# Nanobody changes against an Oscillospiraceae DUF1934 domain-containing protein

The target was a DUF1934 domain-containing protein from Oscillospiraceae.

Target sequence, possibly one domain of the protein: MQKDVLISITGTVISEEGVPDVIELVTAGRYYRRDGKYYIRYLESEATGFAGVTTTVKVEGERSVTLTRSGPAASRLILEHGKRHLCQYNTGLGQMMVGISGCQIHSDLGELGGELEFHYMLDVNSNLVSRNEVRISVKEANGHAEPDVYSN

Starting nanobody, numbered sequentially like the target: QVQLVESGGGLVQAGGSLRLSCAASGSTSSIWEMGWYRQAPGKQRELVAVIVNRGNSNYADSVEGRSTISSDNAKNTVYLQLSSLKPEDTAVYYCNANTSGFNFIARGEEYWGQGTQVTVSS

Predicted structure:
């Protein structure tokens, strides 16, 4: 089953100084279930800096959330509860490895949408850089909503 | 908001050295990476060196082995030490900062300084 949806995403980035930075996105997209997993898919715009990229968020219960960005610089970010995954980061002059440690994944996603919240910690060489909190709301697009993106 | 102020440019003889400084102010806790770009007359702006928060430094091939990027986090300042300067290094050098470069939602905000001129004479 696949549905047209309105996707609302709020991300909060907390650095070691403790001053939060909040990013908000509202966009139209697709929502589907496959093999017991939920998928949230949308086309990025200039507002996020990823214009032309398709982003897919795969949700596996409350164990993991995987973000995949397709296109010229495809990328994959794995947030697994209680585990650390390494992700490649391209600086434009070379590559480095960044640690992503998932925690606190809560999902009530169902056939008609729902809410997803997860937290992860970002480290470089095992030194904490930031704590990140993400909330995603998925609603069926049977109204007249238009996508919007906000940064704070 | 992040403001960036460069300093340390000037006129230098070929073979000489310069240290460029970039002081960041404002909401600096969210800075993910800082870098130096340069733009010579009639050319596109090019990335010269980059340093990621608590991470590695990377360099363009054109300056590899004769430049060092470093940071003083207590002063929110990034430095670019250039040595063995060549006339080809003549350019306006710009400091650049990106915030939240590793977030789930969007690329972070990008900030630029006003630039500092480096002129290398023969």
């Amino acid at each position: 089953m696949q549905k047209d949806v309105l996707i609302s995403i709020t991300g909060t980035v907390i650095s070691e100084e403790g001053v939060p930075d909040v990013i908000e996105l509202v966009t139209a997209g697709r929502y589907y279930r496959r093999d017991g997993k939920y998928y949230i898919r949308y086309l990025e715009s200039e507002a996020t800096g990823f214009a032309g990229v398709t982003t897919t968020v795969k949700v596996e219960g409350e164990r993991s959330v995987t973000l995949t960005r397709s296109g010229p610089a495809a990328s994959r970010l794995i947030l697994e509860h209680g585990k650390r995954h390494l992700c490649q980061y391209n600086t434009g002059l070379g590559q480095m490895m960044v640690g992503i440690s998932g925690c606190q994944i809560h999902s009530d996603l169902g056939e008609l949408g729902g809410e997803l919240e997860f937290h992860y910690m970002l480290d470089v060489n095992s030194n904490l850089v930031s704590r990140n909190e993400v909330r995603i709301s998925v609603k069926e697009a049977n109204g007249h909503a238009e996508p919007d993106v906000y940064s704070n | 908001q992040v403001q960036l102020v460069e300093s340390g440019g000037g006129l230098v003889q070929a073979g000489g050295s310069l240290r460029l400084s970039c002081a960041a102010s404002g909401s600096t806790s969210s800075i993910w990476e800082m870098g130096w770009y340069r733009q010579a007359p009639g050319k596109q702006r090019e990335l010269v060196a980059v340093i990621v928060n608590r991470g590695n430094s990377n360099y363009a091939d054109s300056v590899e082995g004769r430049s060092t990027i470093s940071s003083d986090n207590a002063k929110n300042t990034v430095y670019l030490q250039l040595s063995s300067l060549k006339p080809e290094d003549t350019a306006v050098y710009y400091c650049n900062a990106n915030t939240s470069g590793f977030n789930f939602i969007a690329r972070g905000e990008e900030y630029w300084g006003q630039g500092t001129q480096v002129t290398v004479s023969s």

Every structure and every effect on binding described here was predicted by computation, not measured.

## R54K/G101D/N103T

The first mutant, R54K/G101D/N103T, gave a predicted loss of affinity. In CDR2, K54 gave up the arginine's salt bridge to target E16 and lay against target N127. In CDR3, D101 and T103 picked up contacts on the target's strands, but the pose shifted and binder W32 lost its hydrogen bond to target Y89. No single change could be blamed, and the starting design remained the parent sequence.

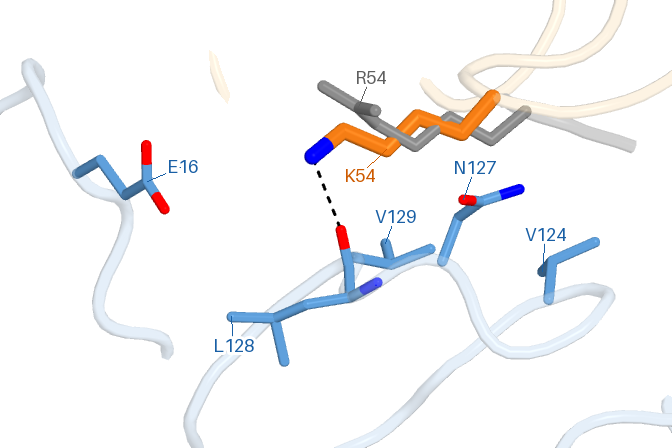
R54K near target E16, N127 and L128, with the old side chain gray, the new one orange and target residues blue. In every panel, a dashed line is a polar contact in that particular model; the text counts only contacts that most of the models share.

## F104I/R107M

Predicted affinity was essentially unchanged by F104I/R107M. The smaller I104 retained much of the phenylalanine's hydrophobic site, including target L67, F118 and V134. M107 kept the backbone hydrogen bond to target T48, which needs no particular side chain. Neither the ring nor the charge seemed essential, but the mutant was not adopted.

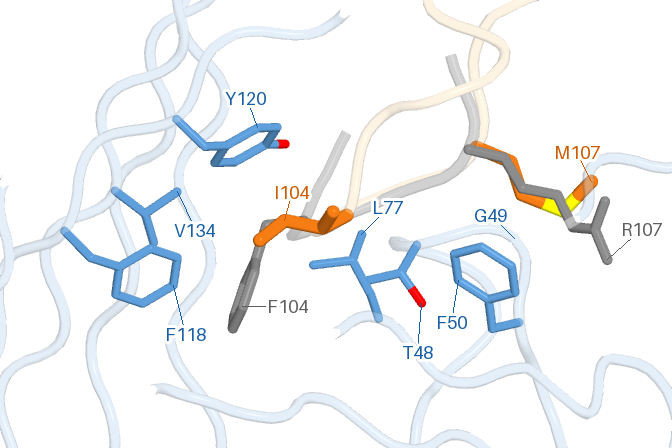
F104I/R107M with target T48, F50, F118, Y120 and V134.

## R54N/N56F

R54N/N56F caused a large predicted loss and was discarded. N54 exchanged the salt bridge to target E16 for a hydrogen bond to the backbone of target V124, while F56 only grazed target N125. Nearby, binder V50 and N58 lost their contacts with target T91, so a disturbance of the wider CDR2 surface may have contributed.

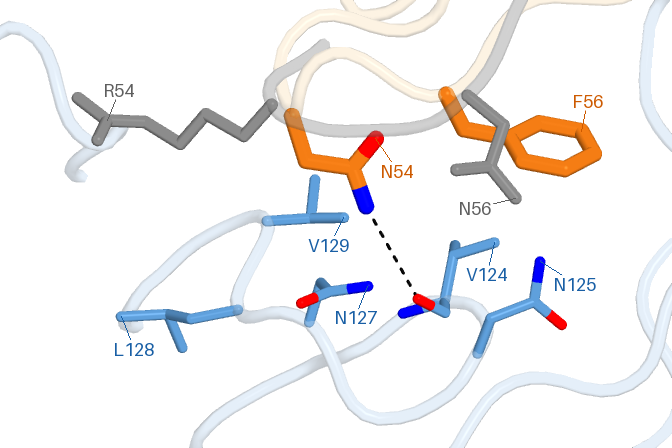
R54N/N56F near target V124, N125 and N127, with the old binder superimposed on the new pose.

## G101P

With G101P, predicted affinity increased. The glycine had made no lasting contact, whereas proline packed against target Y89, and neighboring binder F102 gained a backbone hydrogen bond to target Y120. Proline restricts backbone rotation and may have steadied CDR3 in a suitable shape. Although binder W32 lost its hydrogen bond to target Y89, this mutant became the parent sequence.

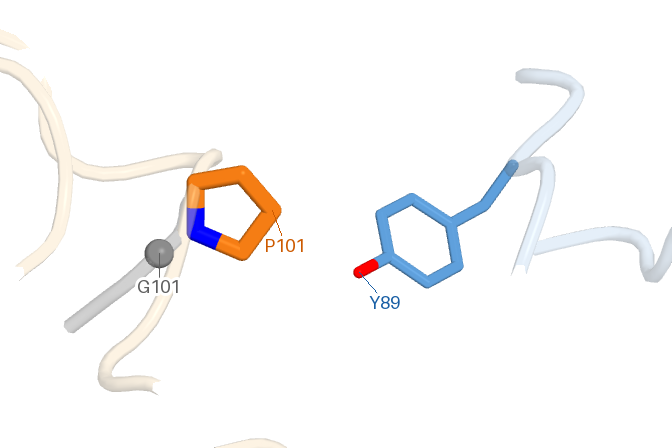
G101P beside target Y89.

## P101F

Replacing that proline through P101F brought a predicted loss. F101 reached target V98 as well as Y89, but binder F102 lost its own contact with V98. The rings may have competed for space, and the proline's backbone restraint was gone. P101 was retained.

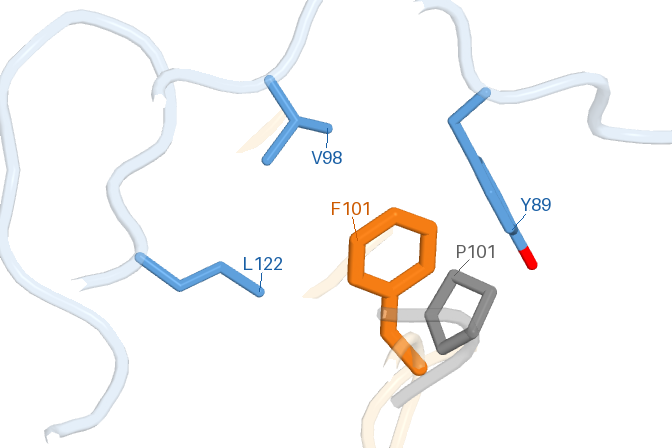
P101F with target Y89, V98 and L122.

## Y59E/F104P

Predicted affinity decreased with Y59E/F104P. Binder position 59 hardly met target L93 in either form. P104 kept a backbone hydrogen bond to target R69 and packing on V134, but no longer reached target V57, V65, L67, L79, F118 or I136. Vacating this hydrophobic site was the likelier cause, although the changes were not separated. The parent sequence stood.

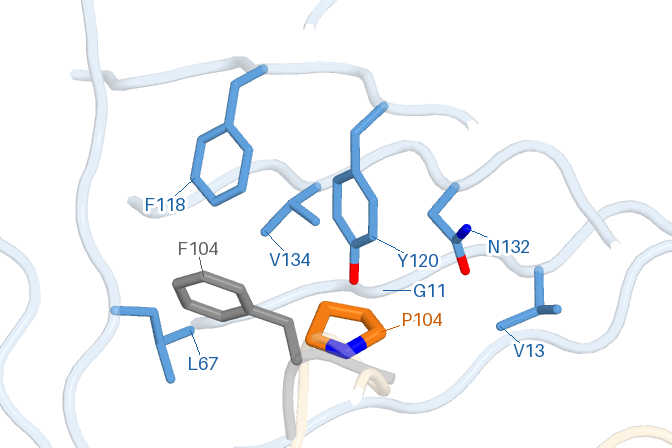
F104P with target L67, F118, Y120 and V134.

## R54G

R54G left predicted affinity about the same and was not kept. Removing the side chain abolished salt bridges to target E16 and E17, while binder S27 and T28 gained hydrogen bonds to target D21 and V19. The salt bridges were apparently dispensable or readily compensated, so their loss alone was a poor explanation for the earlier results with K54 and N54.

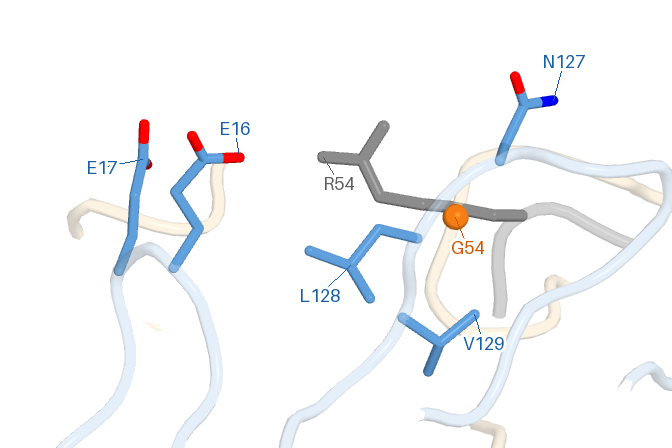
R54G near target E16, E17 and N127.

## F104Y/I105P

A predicted gain followed F104Y/I105P, which became the parent sequence. Y104 still packed on target L67 and V134, but traded the phenylalanine's other hydrophobic partners for target T55 and R69. P105 retained the isoleucine's packing on target I9, I23 and L25 and added E24. Target R69 now bonded to the backbone of binder P101 instead of positions 104 and 105. A second proline may have stabilized this arrangement, though the gain belonged to the pair of changes.

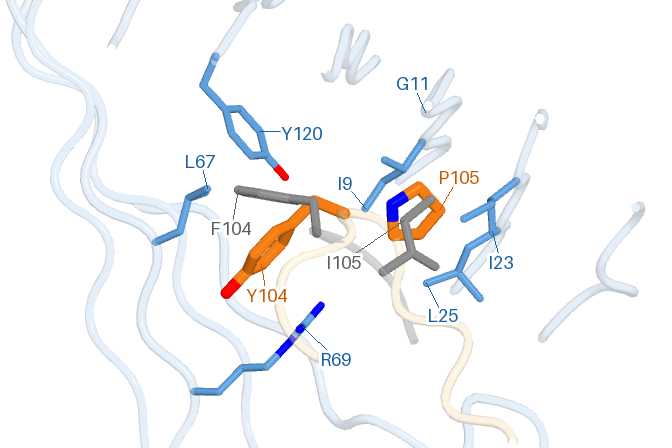
F104Y/I105P with target I9, I23, L25, L67 and R69.

## P105M

P105M led to a large predicted loss, so the proline stayed. Methionine still touched target I9 and I23 and reached G11, but lost E24 and L25. The backbone hydrogen bond from binder P101 to target R69 also disappeared. Hydrophobicity alone seemed insufficient here, with a long, flexible side chain unable to reproduce the compact ring's fit.

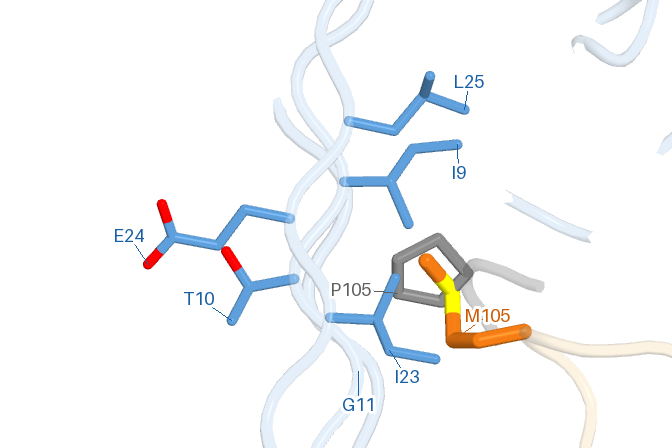
P105M with target I9, G11, I23, E24 and L25.

## G108L

G108L was neutral for predicted affinity. Leucine preserved the glycine's backbone hydrogen bond to target T48 and added packing on target G49 and F50. There was evidently room for a side chain, but the extra contact brought no clear benefit, and the parent sequence kept G108.

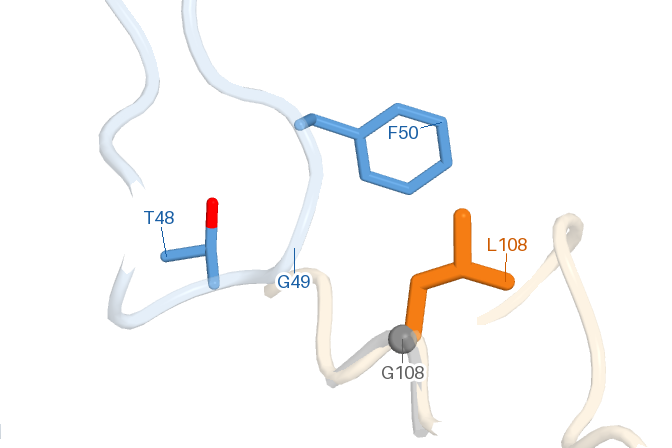
G108L beside target T48, G49 and F50.

## E33Q/Y104F

E33Q/Y104F made no appreciable difference to predicted affinity and was set aside. Q33 maintained the hydrogen bond to target Y89 and added one to the backbone of target T91. F104 kept target T55, L67 and V134, and reached I9, Y42 and V57. Neither the charge at binder position 33 nor the hydroxyl at 104 appeared necessary, hinting that P105 had mattered more in the earlier paired gain.

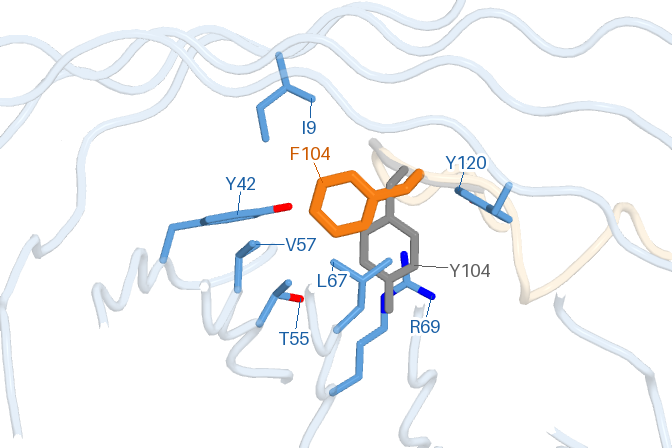
Y104F with target I9, Y42, T55, V57 and L67.

## N53A/G55I/N56F

Predicted affinity rose with N53A/G55I/N56F, and all three CDR2 changes were carried forward. N53 and G55 had only brushed the target, whereas A53 packed on target V124 and V129, and I55 on V124 and N127. F56 exchanged a hydrogen bond to target N125 for packing on M96. Nonpolar side chains plausibly suited this largely hydrophobic patch. N56F had also appeared in a large predicted loss, so its value may have depended on its neighbors.

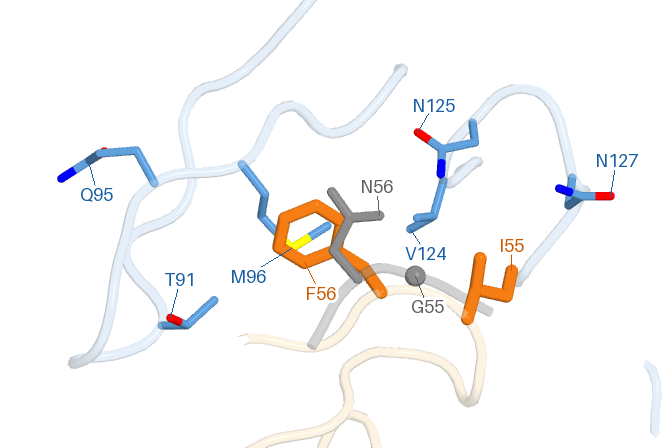
G55I and N56F with target M96, V124, N125 and N127.

## S30Y/A53L/R54K

For S30Y/A53L/R54K, predicted affinity fell sharply. Y30 in CDR1 made new contacts with target I23, A47 and T48, but L53 lost target V124 and K54 lacked the salt bridge to target E17. The pose shifted, and binder P101 lost its hydrogen bond to target R69. Given the tolerance of R54G, added bulk at 30 or 53 was a plausible cause, though lysine could not be excluded. The parent sequence was retained.

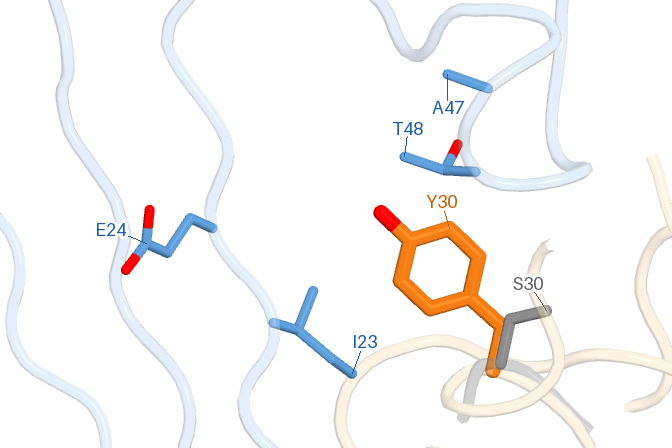
S30Y near target I23, A47 and T48, with the old binder superimposed on the new pose.

## P105Q

P105Q produced a large predicted loss and was not adopted. Glutamine made only glancing contact with target G11 and I23, abandoning the proline's packing on I9, E24 and L25. Binder P101 and N103 both lost backbone hydrogen bonds to target R69. As with methionine, a flexible replacement seemed to compromise both local packing and the surrounding loop, and a polar amide probably suited this patch poorly.

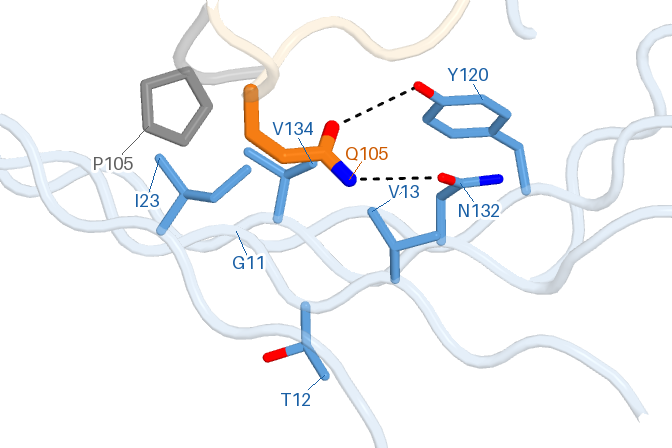
P105Q with target G11, V13 and I23.

## N58L/G108L

Predicted affinity held steady with N58L/G108L. L58 gave up a hydrogen bond to target T91 while keeping the packing on T91 and L93 and adding G94, perhaps an even trade. L108 again lay on target G49 and F50. Neither change was carried forward.

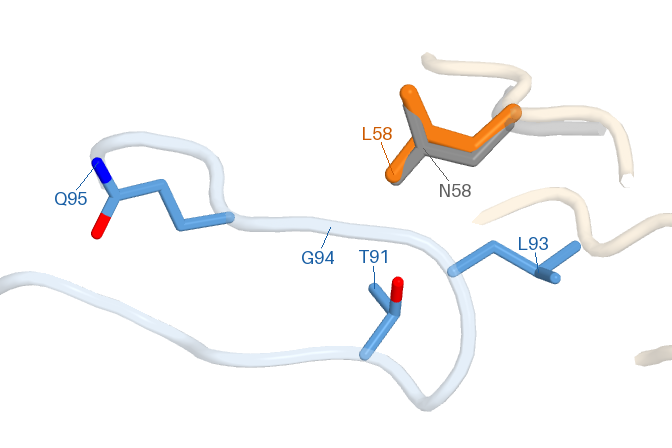
N58L with target T91, L93 and G94.

## The final design

The best design overall combined N53A/G55I/N56F/G101P/F104Y/I105P. It showed a large predicted gain over the starting nanobody, and its interface was modelled with confidence.

Final sequence: QVQLVESGGGLVQAGGSLRLSCAASGSTSSIWEMGWYRQAPGKQRELVAVIVARIFSNYADSVEGRSTISSDNAKNTVYLQLSSLKPEDTAVYYCNANTSPFNYPARGEEYWGQGTQVTVSS

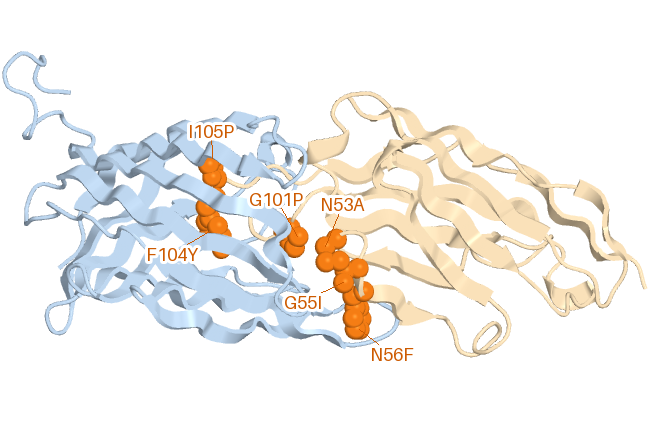
The final complex, with the target pale blue, the binder pale orange and side chains that differ from the start shown as orange spheres.

## What the predictions favored for this target

The predictions favored a conformationally restrained CDR3 lying against the target's hydrophobic strands. The clearest preferences were for proline at binder position 101, against target Y89, and at 105, against target I9, I23 and L25. Between them, F102 packed among target L77, C87, Y89, V98 and L122, and the loop's backbone bonded to target R69 and Y120. Position 104 accommodated a substantial, mostly hydrophobic side chain reaching target L67: tyrosine, phenylalanine or, in an earlier parent sequence, isoleucine.

In CDR2, the favored combination was a small A53 with larger nonpolar I55 and F56, covering target M96, V124 and V129. In CDR1, W32 and a hydrogen-bonding residue at 33 engaged target Y89. W32 and F102 were never varied, so their importance was inferred from contacts alone. Binder positions 54, 58, 107 and 108 were more permissive.

The predictions argued against phenylalanine at 101 and against methionine or glutamine at 105. Less certainly, because other changes accompanied them, they disfavored aspartate at 101, proline at 104 and added bulk at 30 or 53. Extra contacts alone did not ensure a predicted gain, and they were best avoided where they came at the expense of the CDR3 backbone's fit or the overall pose.